# A minibinder against a Mycena lectin

A methionine sits in the middle of this site on a lectin from Mycena, on a strand whose backbone pairs with the first strand of a 75-residue minibinder.

Target sequence: MSYPYTITIRVFQSKPGSGVFFRVVEQMTRYANTNEWNVVPGGLAFKSGYSGTSGSLRFVDKGGEQFVVSVGVHNYKRWCDIVTDLSTAQTAATVNAEYNTNASHISQREKQLTRCTVSSNKGRTIQVNYSVAEGNNLVADVIIG

Starting binder sequence: MPFTLNITAETPSGRRFRFRFAARETPDGDYHLKQRGKPQPVDPDEPPDLSAEELEALVEQIRESWPRGRFHLEF

All structures and effects on binding here are computed predictions, not measurements. Each variant is built from and compared with the reference, the best design up to that point. Replacements are always in the binder, and residues of the lectin are marked as the target's.

## E10Q + R70P

E10, on the first strand, grazes target R23, and loop residue R70 grazes target T94. The predicted consequence for complex formation is a large loss. The variant cannot be placed reliably on the target, and such faint contacts do not explain why. The starting design remains the reference.

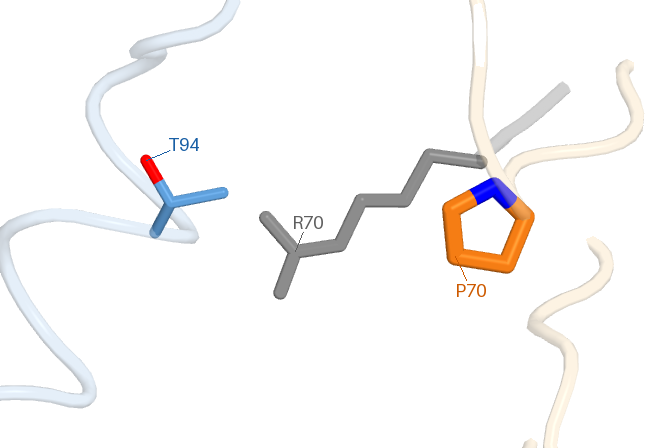
R70P overlaid on the reference pose, with the old side chain in gray, the new one in orange and target T94 in blue. Dashes in these pictures mark polar contacts in a single prediction; the description keeps to bonds found in a majority of the models.

## Y31Q + P44N

Binder Y31, on the third strand, rests against target T94, while P44 just reaches target V39. The model suggests that the pair leaves affinity far lower than before. No dependable complex emerges. Removing a ring from beside the target's helix may be costly, though P44N could also contribute.

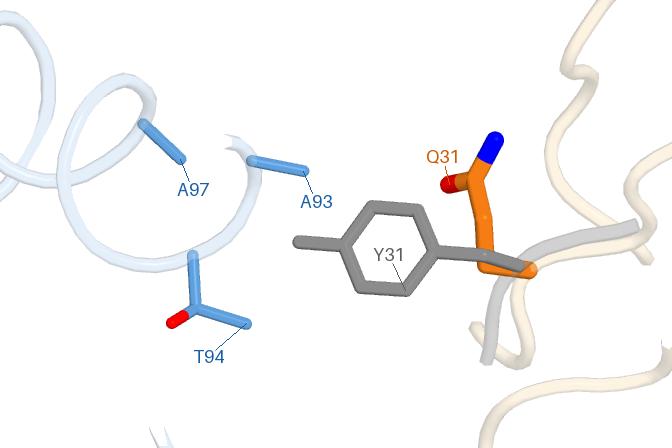
Y31Q overlaid on the reference pose, with target A93, T94 and A97.

## L5K

L5, on the pairing strand, lies against target E26 and the central methionine, target M28. Here lysine sharply lowers predicted binding. The binder's placement becomes uncertain. Although a glutamate is nearby, the likely problem is burying a charge where leucine covers the methionine.

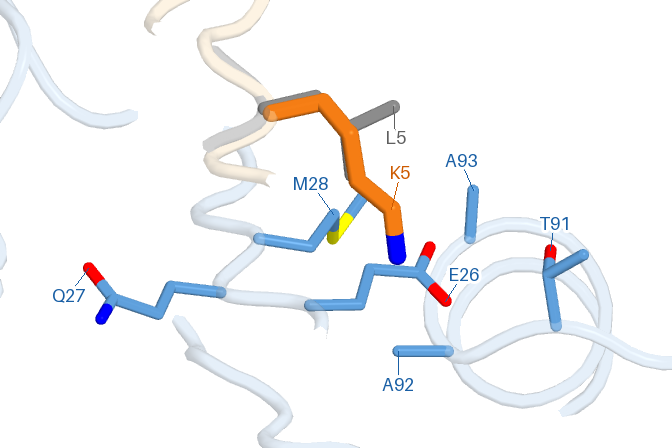
L5K overlaid on the reference pose, with target E26, M28 and A93.

## E10D + F71P

E10 lies at the fringe of target R23, and F71, on the fourth strand, covers target T91 and T94. This variant may well bind less tightly than the reference, according to the prediction. It has no convincing pose. Proline removes both a ring and a backbone NH and may distort the strand, but its effect cannot be separated from that of E10D.

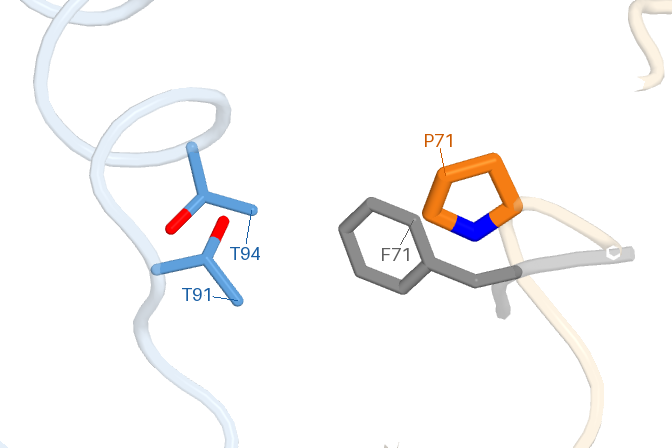
F71P overlaid on the reference pose, with target T91 and T94.

## Y31F

Binder Y31 leans on target T94, and phenylalanine removes only its hydroxyl. The computed result for complex formation is a gain. Both F31 and F71 now reach target A93 as well as T94, while R18 loses a hydrogen bond to the backbone of target W37. A fully nonpolar ring probably suits the methyl groups of this helix. Y31F is carried forward.

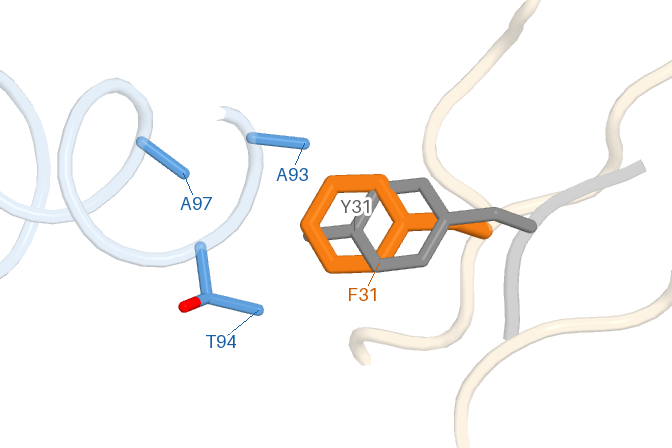
Y31F with target A93, T94 and A97.

## E10R + F71L

E10 is in marginal contact with target R23, while F71 sits over target T91, A93 and T94. Modelled affinity ends up far below that of the new reference. No reliable arrangement is found. Arginine may repel target R23, and leucine may cover the helix less well than a ring; either could account for the loss.

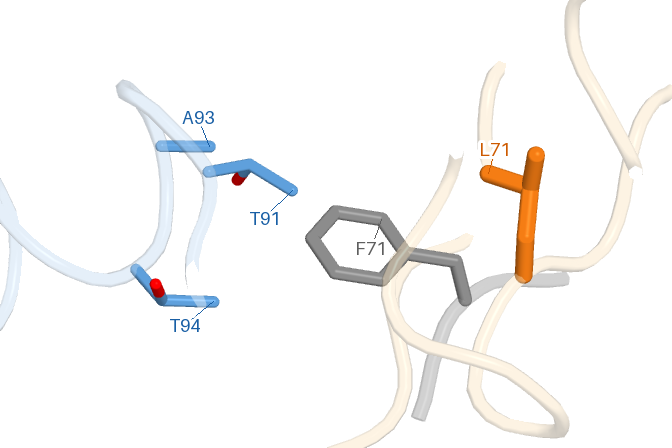
F71L overlaid on the reference pose, with target T91, A93 and T94.

## T4H

T4 pairs its backbone with target T29, makes further hydrogen bonds to target T29 and the N35 backbone, and rests against that asparagine. Here histidine keeps predicted binding about steady. H4 retains the pairing and the contact with target N35 but drops the extra bonds, which seem dispensable in this setting. The reference keeps T4.

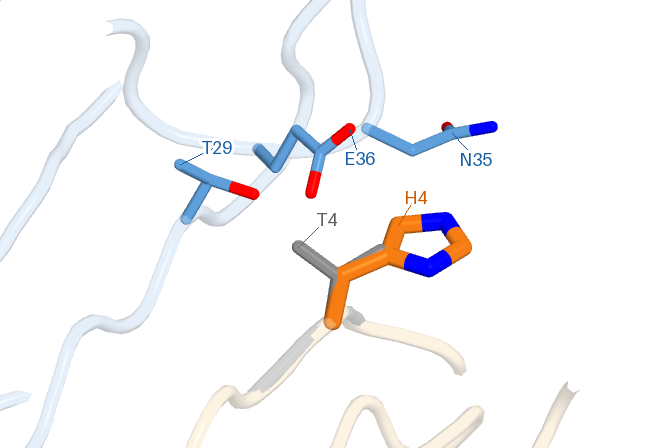
T4H with target T29, N35 and E36.

## E25W

E25, on the second strand, only brushes target R30 and A97. Taken alone, E25W is expected to bind far less tightly than the reference. The complex is no longer well defined. Tryptophan may be too bulky here, and it also removes a negative charge near the target's arginine.

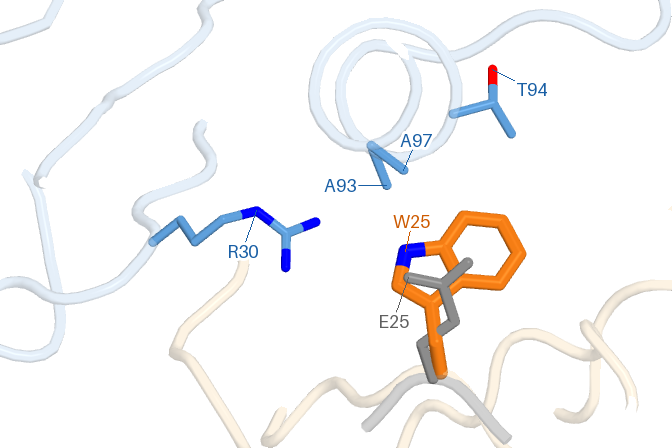
E25W overlaid on the reference pose, with target R30, A93, T94 and A97.

## E10Q

E10 skims target R23, and glutamine keeps its size without its charge. The predicted effect on complex formation is a large loss. The binder finds no trustworthy placement, so a change at position 10 is enough to do harm. Attraction to target R23 may matter, since charges act at a distance, but the slight contact hardly explains so large an effect.

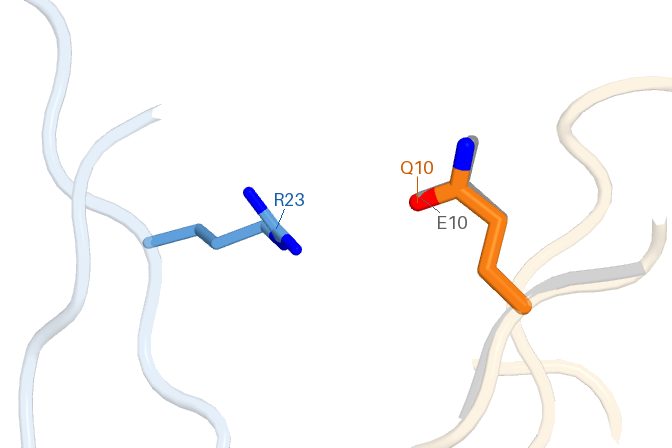
E10Q overlaid on the reference pose, with target R23.

## M1L

M1, at the tip of the pairing strand, lies against the target's Y31. The model suggests that M1L leaves affinity about where it was. Leucine keeps that contact, although T4 loses a hydrogen bond to target T29. Either nonpolar side chain seems adequate against the ring, and the reference keeps M1.

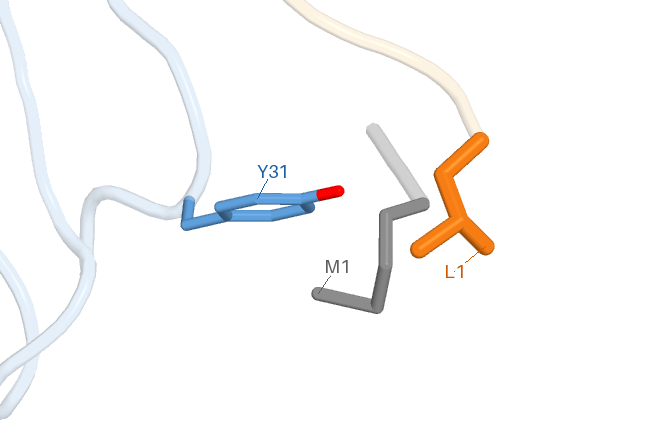
M1L with target Y31.

## L5E + R16L

L5 contacts target E26 and M28, while R16 lies against the similarly charged target R23 and hydrogen-bonds to the backbone of target V24. Here the pair greatly lowers computed binding. No credible pose results. As with L5K, a charge beside the methionine is a plausible cause, now with possible repulsion from target E26, but the share of R16L is unknown.

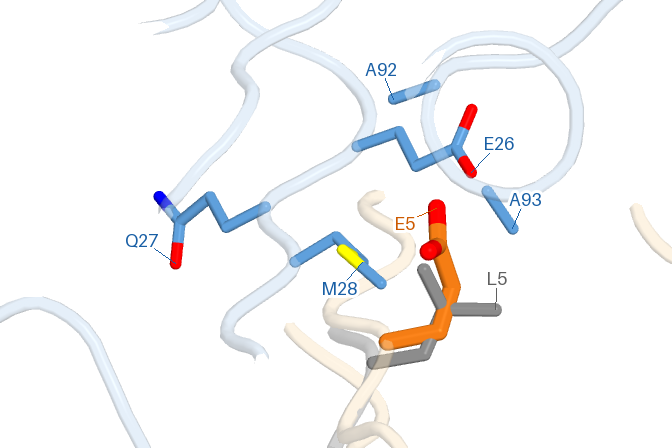
L5E overlaid on the reference pose, with target E26, M28 and A93.

## T8V + P67L

T8 rests on target V25 and pairs with its backbone, and P67 nestles against target A89 and T91. By prediction, this variant may well bind far less tightly than the reference. Its position on the target is unresolved. The missing threonine hydroxyl or a loop loosened by losing proline could be responsible.

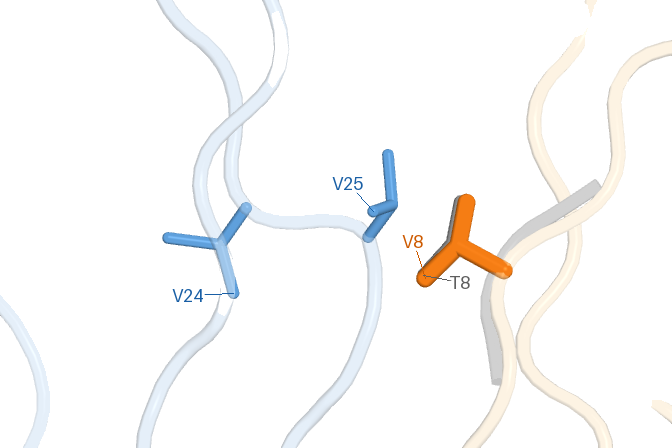
T8V overlaid on the reference pose, with target V24 and V25.

## I62L + W66L

I62, in the binder's helix, has no lasting contact with the target, while loop residue W66 presses against target E26 and T91. The modelled consequence for complex formation is a large gain.

L62 still makes no lasting contact, and L66 only grazes target T91. Elsewhere, F3 trades target A93 for R30, and T4 gains contact with target T34 and a hydrogen bond to the backbone of target T29. N6 loses its side-chain contacts with target Q27. Removing the bulky tryptophan may let the paired strands settle differently, or L62 may repack the binder's core. Neither is tested alone, and both are carried forward.

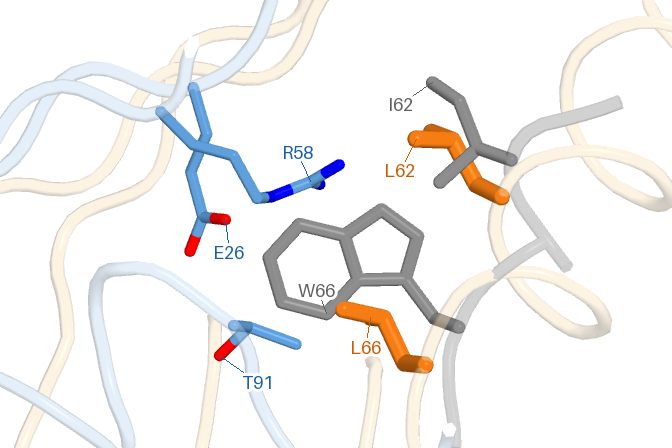
I62L + W66L with target E26, R58 and T91.

## T4S + R16K

T4 now hydrogen-bonds to target T29 and fits against target T34 and E36, while R16 lies alongside target R23. The model puts affinity lower than before. S4 keeps only the backbone pairing, K16 still meets target R23, and F3 leaves target R30. Threonine's branched side chain may help hold the strand in place, though R16K could share the blame.

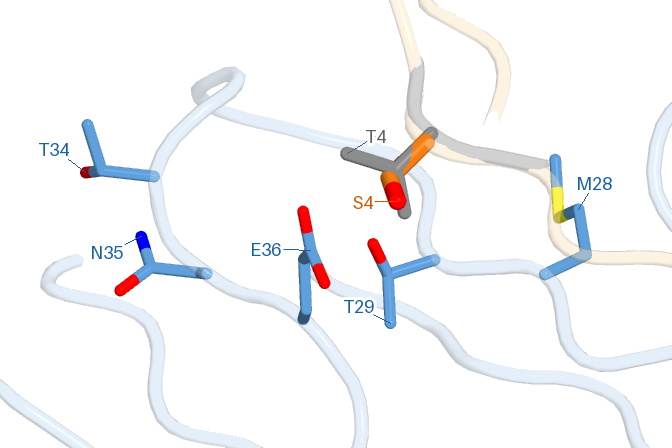
T4S with target T29, T34, N35 and E36.

## F3Y + F31L

F3 lies across target M28 and R30, and F31 covers target A93, T94 and A97. Here the replacements lower predicted binding steeply.

Y3 adds hydrogen bonds to target R30 and Y31, and P2 pairs with the backbone of target Y31. L31, however, leaves the helix and merely brushes target M28, while N6 loses its bond to target E36. The new polar contacts probably fail to make up for the uncovered helix, although neither replacement is isolated.

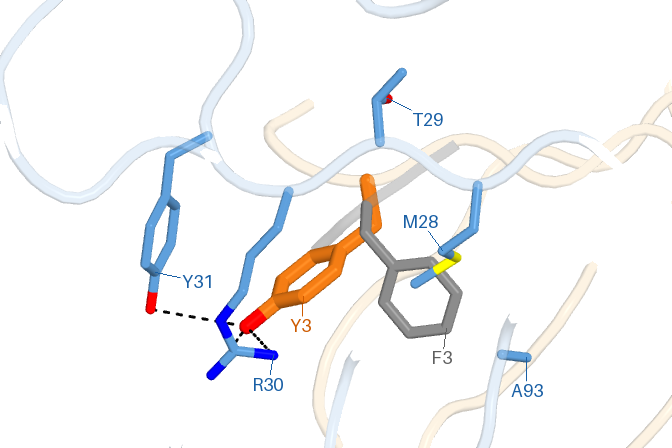
F3Y with target M28, R30 and Y31.

## R16Q + P67K

R16 flanks target R23, and P67 sits against target A89 and T91. This variant is expected to bind much less tightly than the reference. Q16 scarcely reaches target R23, and K67 has no stable contact. Binder R68 bonds to the backbone of target S87 but comes close to the positive target R58, while L5, F31 and F71 each lose a contact with the target's helix. Any benefit from removing the charge at position 16 appears outweighed.

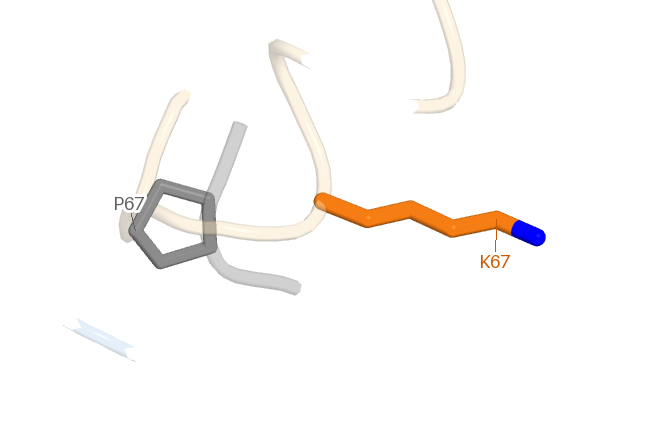
P67K, with the earlier binder overlaid on the new pose and no target residue near enough to draw.

## N6K

N6 pairs with the backbone of target Q27 and hydrogen-bonds to target E36. For complex formation, the computed outcome is a loss. K6 keeps the pairing, lies along target Q27, forms a salt bridge with target E36 and bonds to the backbone of target W37. T4 gains a bond to the backbone of target N33 but gives up target T34 and its extra bonds to target T29. The new salt bridge seems not to repay this disturbance to a neighbour.

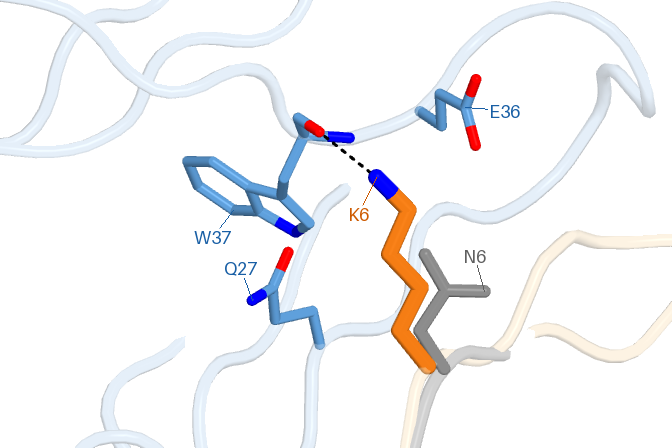
N6K with target Q27, E36 and W37.

## N6H + F31L

N6 bonds to target Q27 and E36, and F31 spans target A93, T94 and A97. The model suggests that affinity falls far below that of the reference. No clear binding mode remains. F31L is common to this loss and that of F3Y + F31L, which hints that the ring matters, but N6K shows that position 6 is sensitive too.

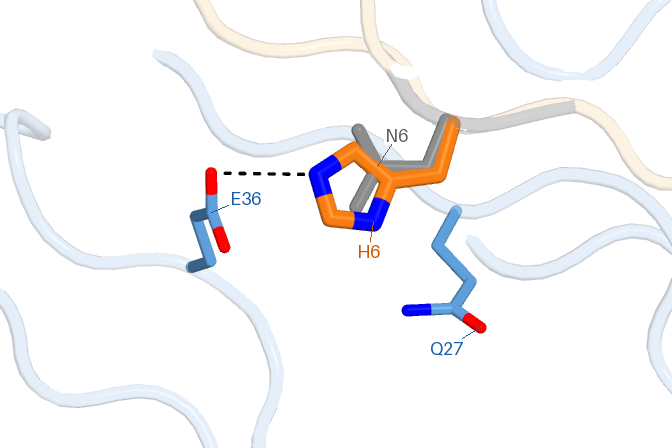
N6H overlaid on the reference pose, with target Q27 and E36.

## P67A

P67 tucks its ring against target A89 and T91. Here alanine strongly lowers modelled binding. A67 holds no steady contact, binder R68 approaches target R58, and T4 and L5 lose contacts, although N6 regains its side-chain hold on target Q27. Proline probably both fits the surface and shapes the loop, which would also agree with the losses in the variants containing P67L and P67K.

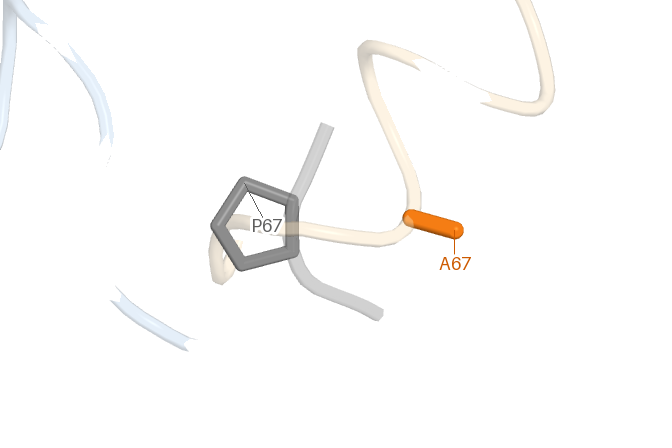
P67A, with the earlier binder overlaid on the new pose and no target residue within drawing range.

## Y31F + I62L + W66L

The best design overall carries these three replacements. Its interface is modelled with confidence, and it is predicted to bind far better than the starting design.

Final binder sequence: MPFTLNITAETPSGRRFRFRFAARETPDGDFHLKQRGKPQPVDPDEPPDLSAEELEALVEQLRESLPRGRFHLEF

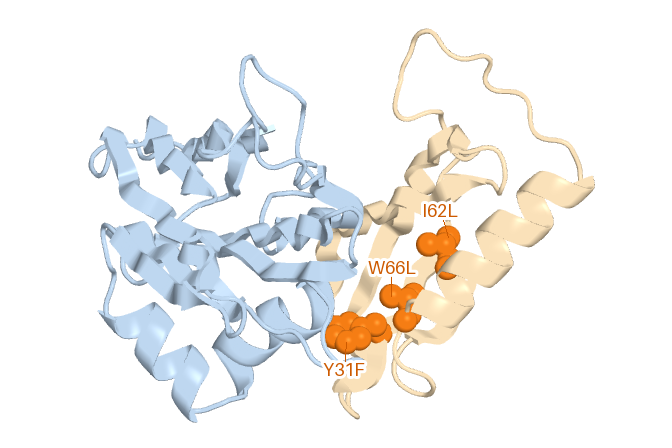
The whole final complex, with the target in pale blue, the binder in pale orange and the side chains of Y31F, I62L and W66L as orange spheres.

## What this target wants from a binder

The predictions favor a binder strand that pairs through T4, N6 and T8 with the backbone of target T29, Q27 and V25. Nonpolar F3 and L5 lie against target M28, while polar T4 and N6 reach toward target E36. Position 4 also accepts histidine, and position 1 leucine, in the background where they are tried.

Beside the strand, they favor nonpolar rings over target A93, T94 and A97: phenylalanine at 31 and, on less direct evidence, at 71. Proline is preferred at 67, against target A89 and T91, and leucines at 62 and 66 are favored as a pair. Glutamate is worth keeping at 10, despite its faint contact, and at 25. In the final model E25 forms a salt bridge with target R30, as R20 does with target E36.

The predictions argue against a charge at position 5, loss of the charge at 10, tryptophan at 25 and any of the tested replacements for P67. They also disfavor lysine at 6, whose extra contacts come with weaker predicted binding overall.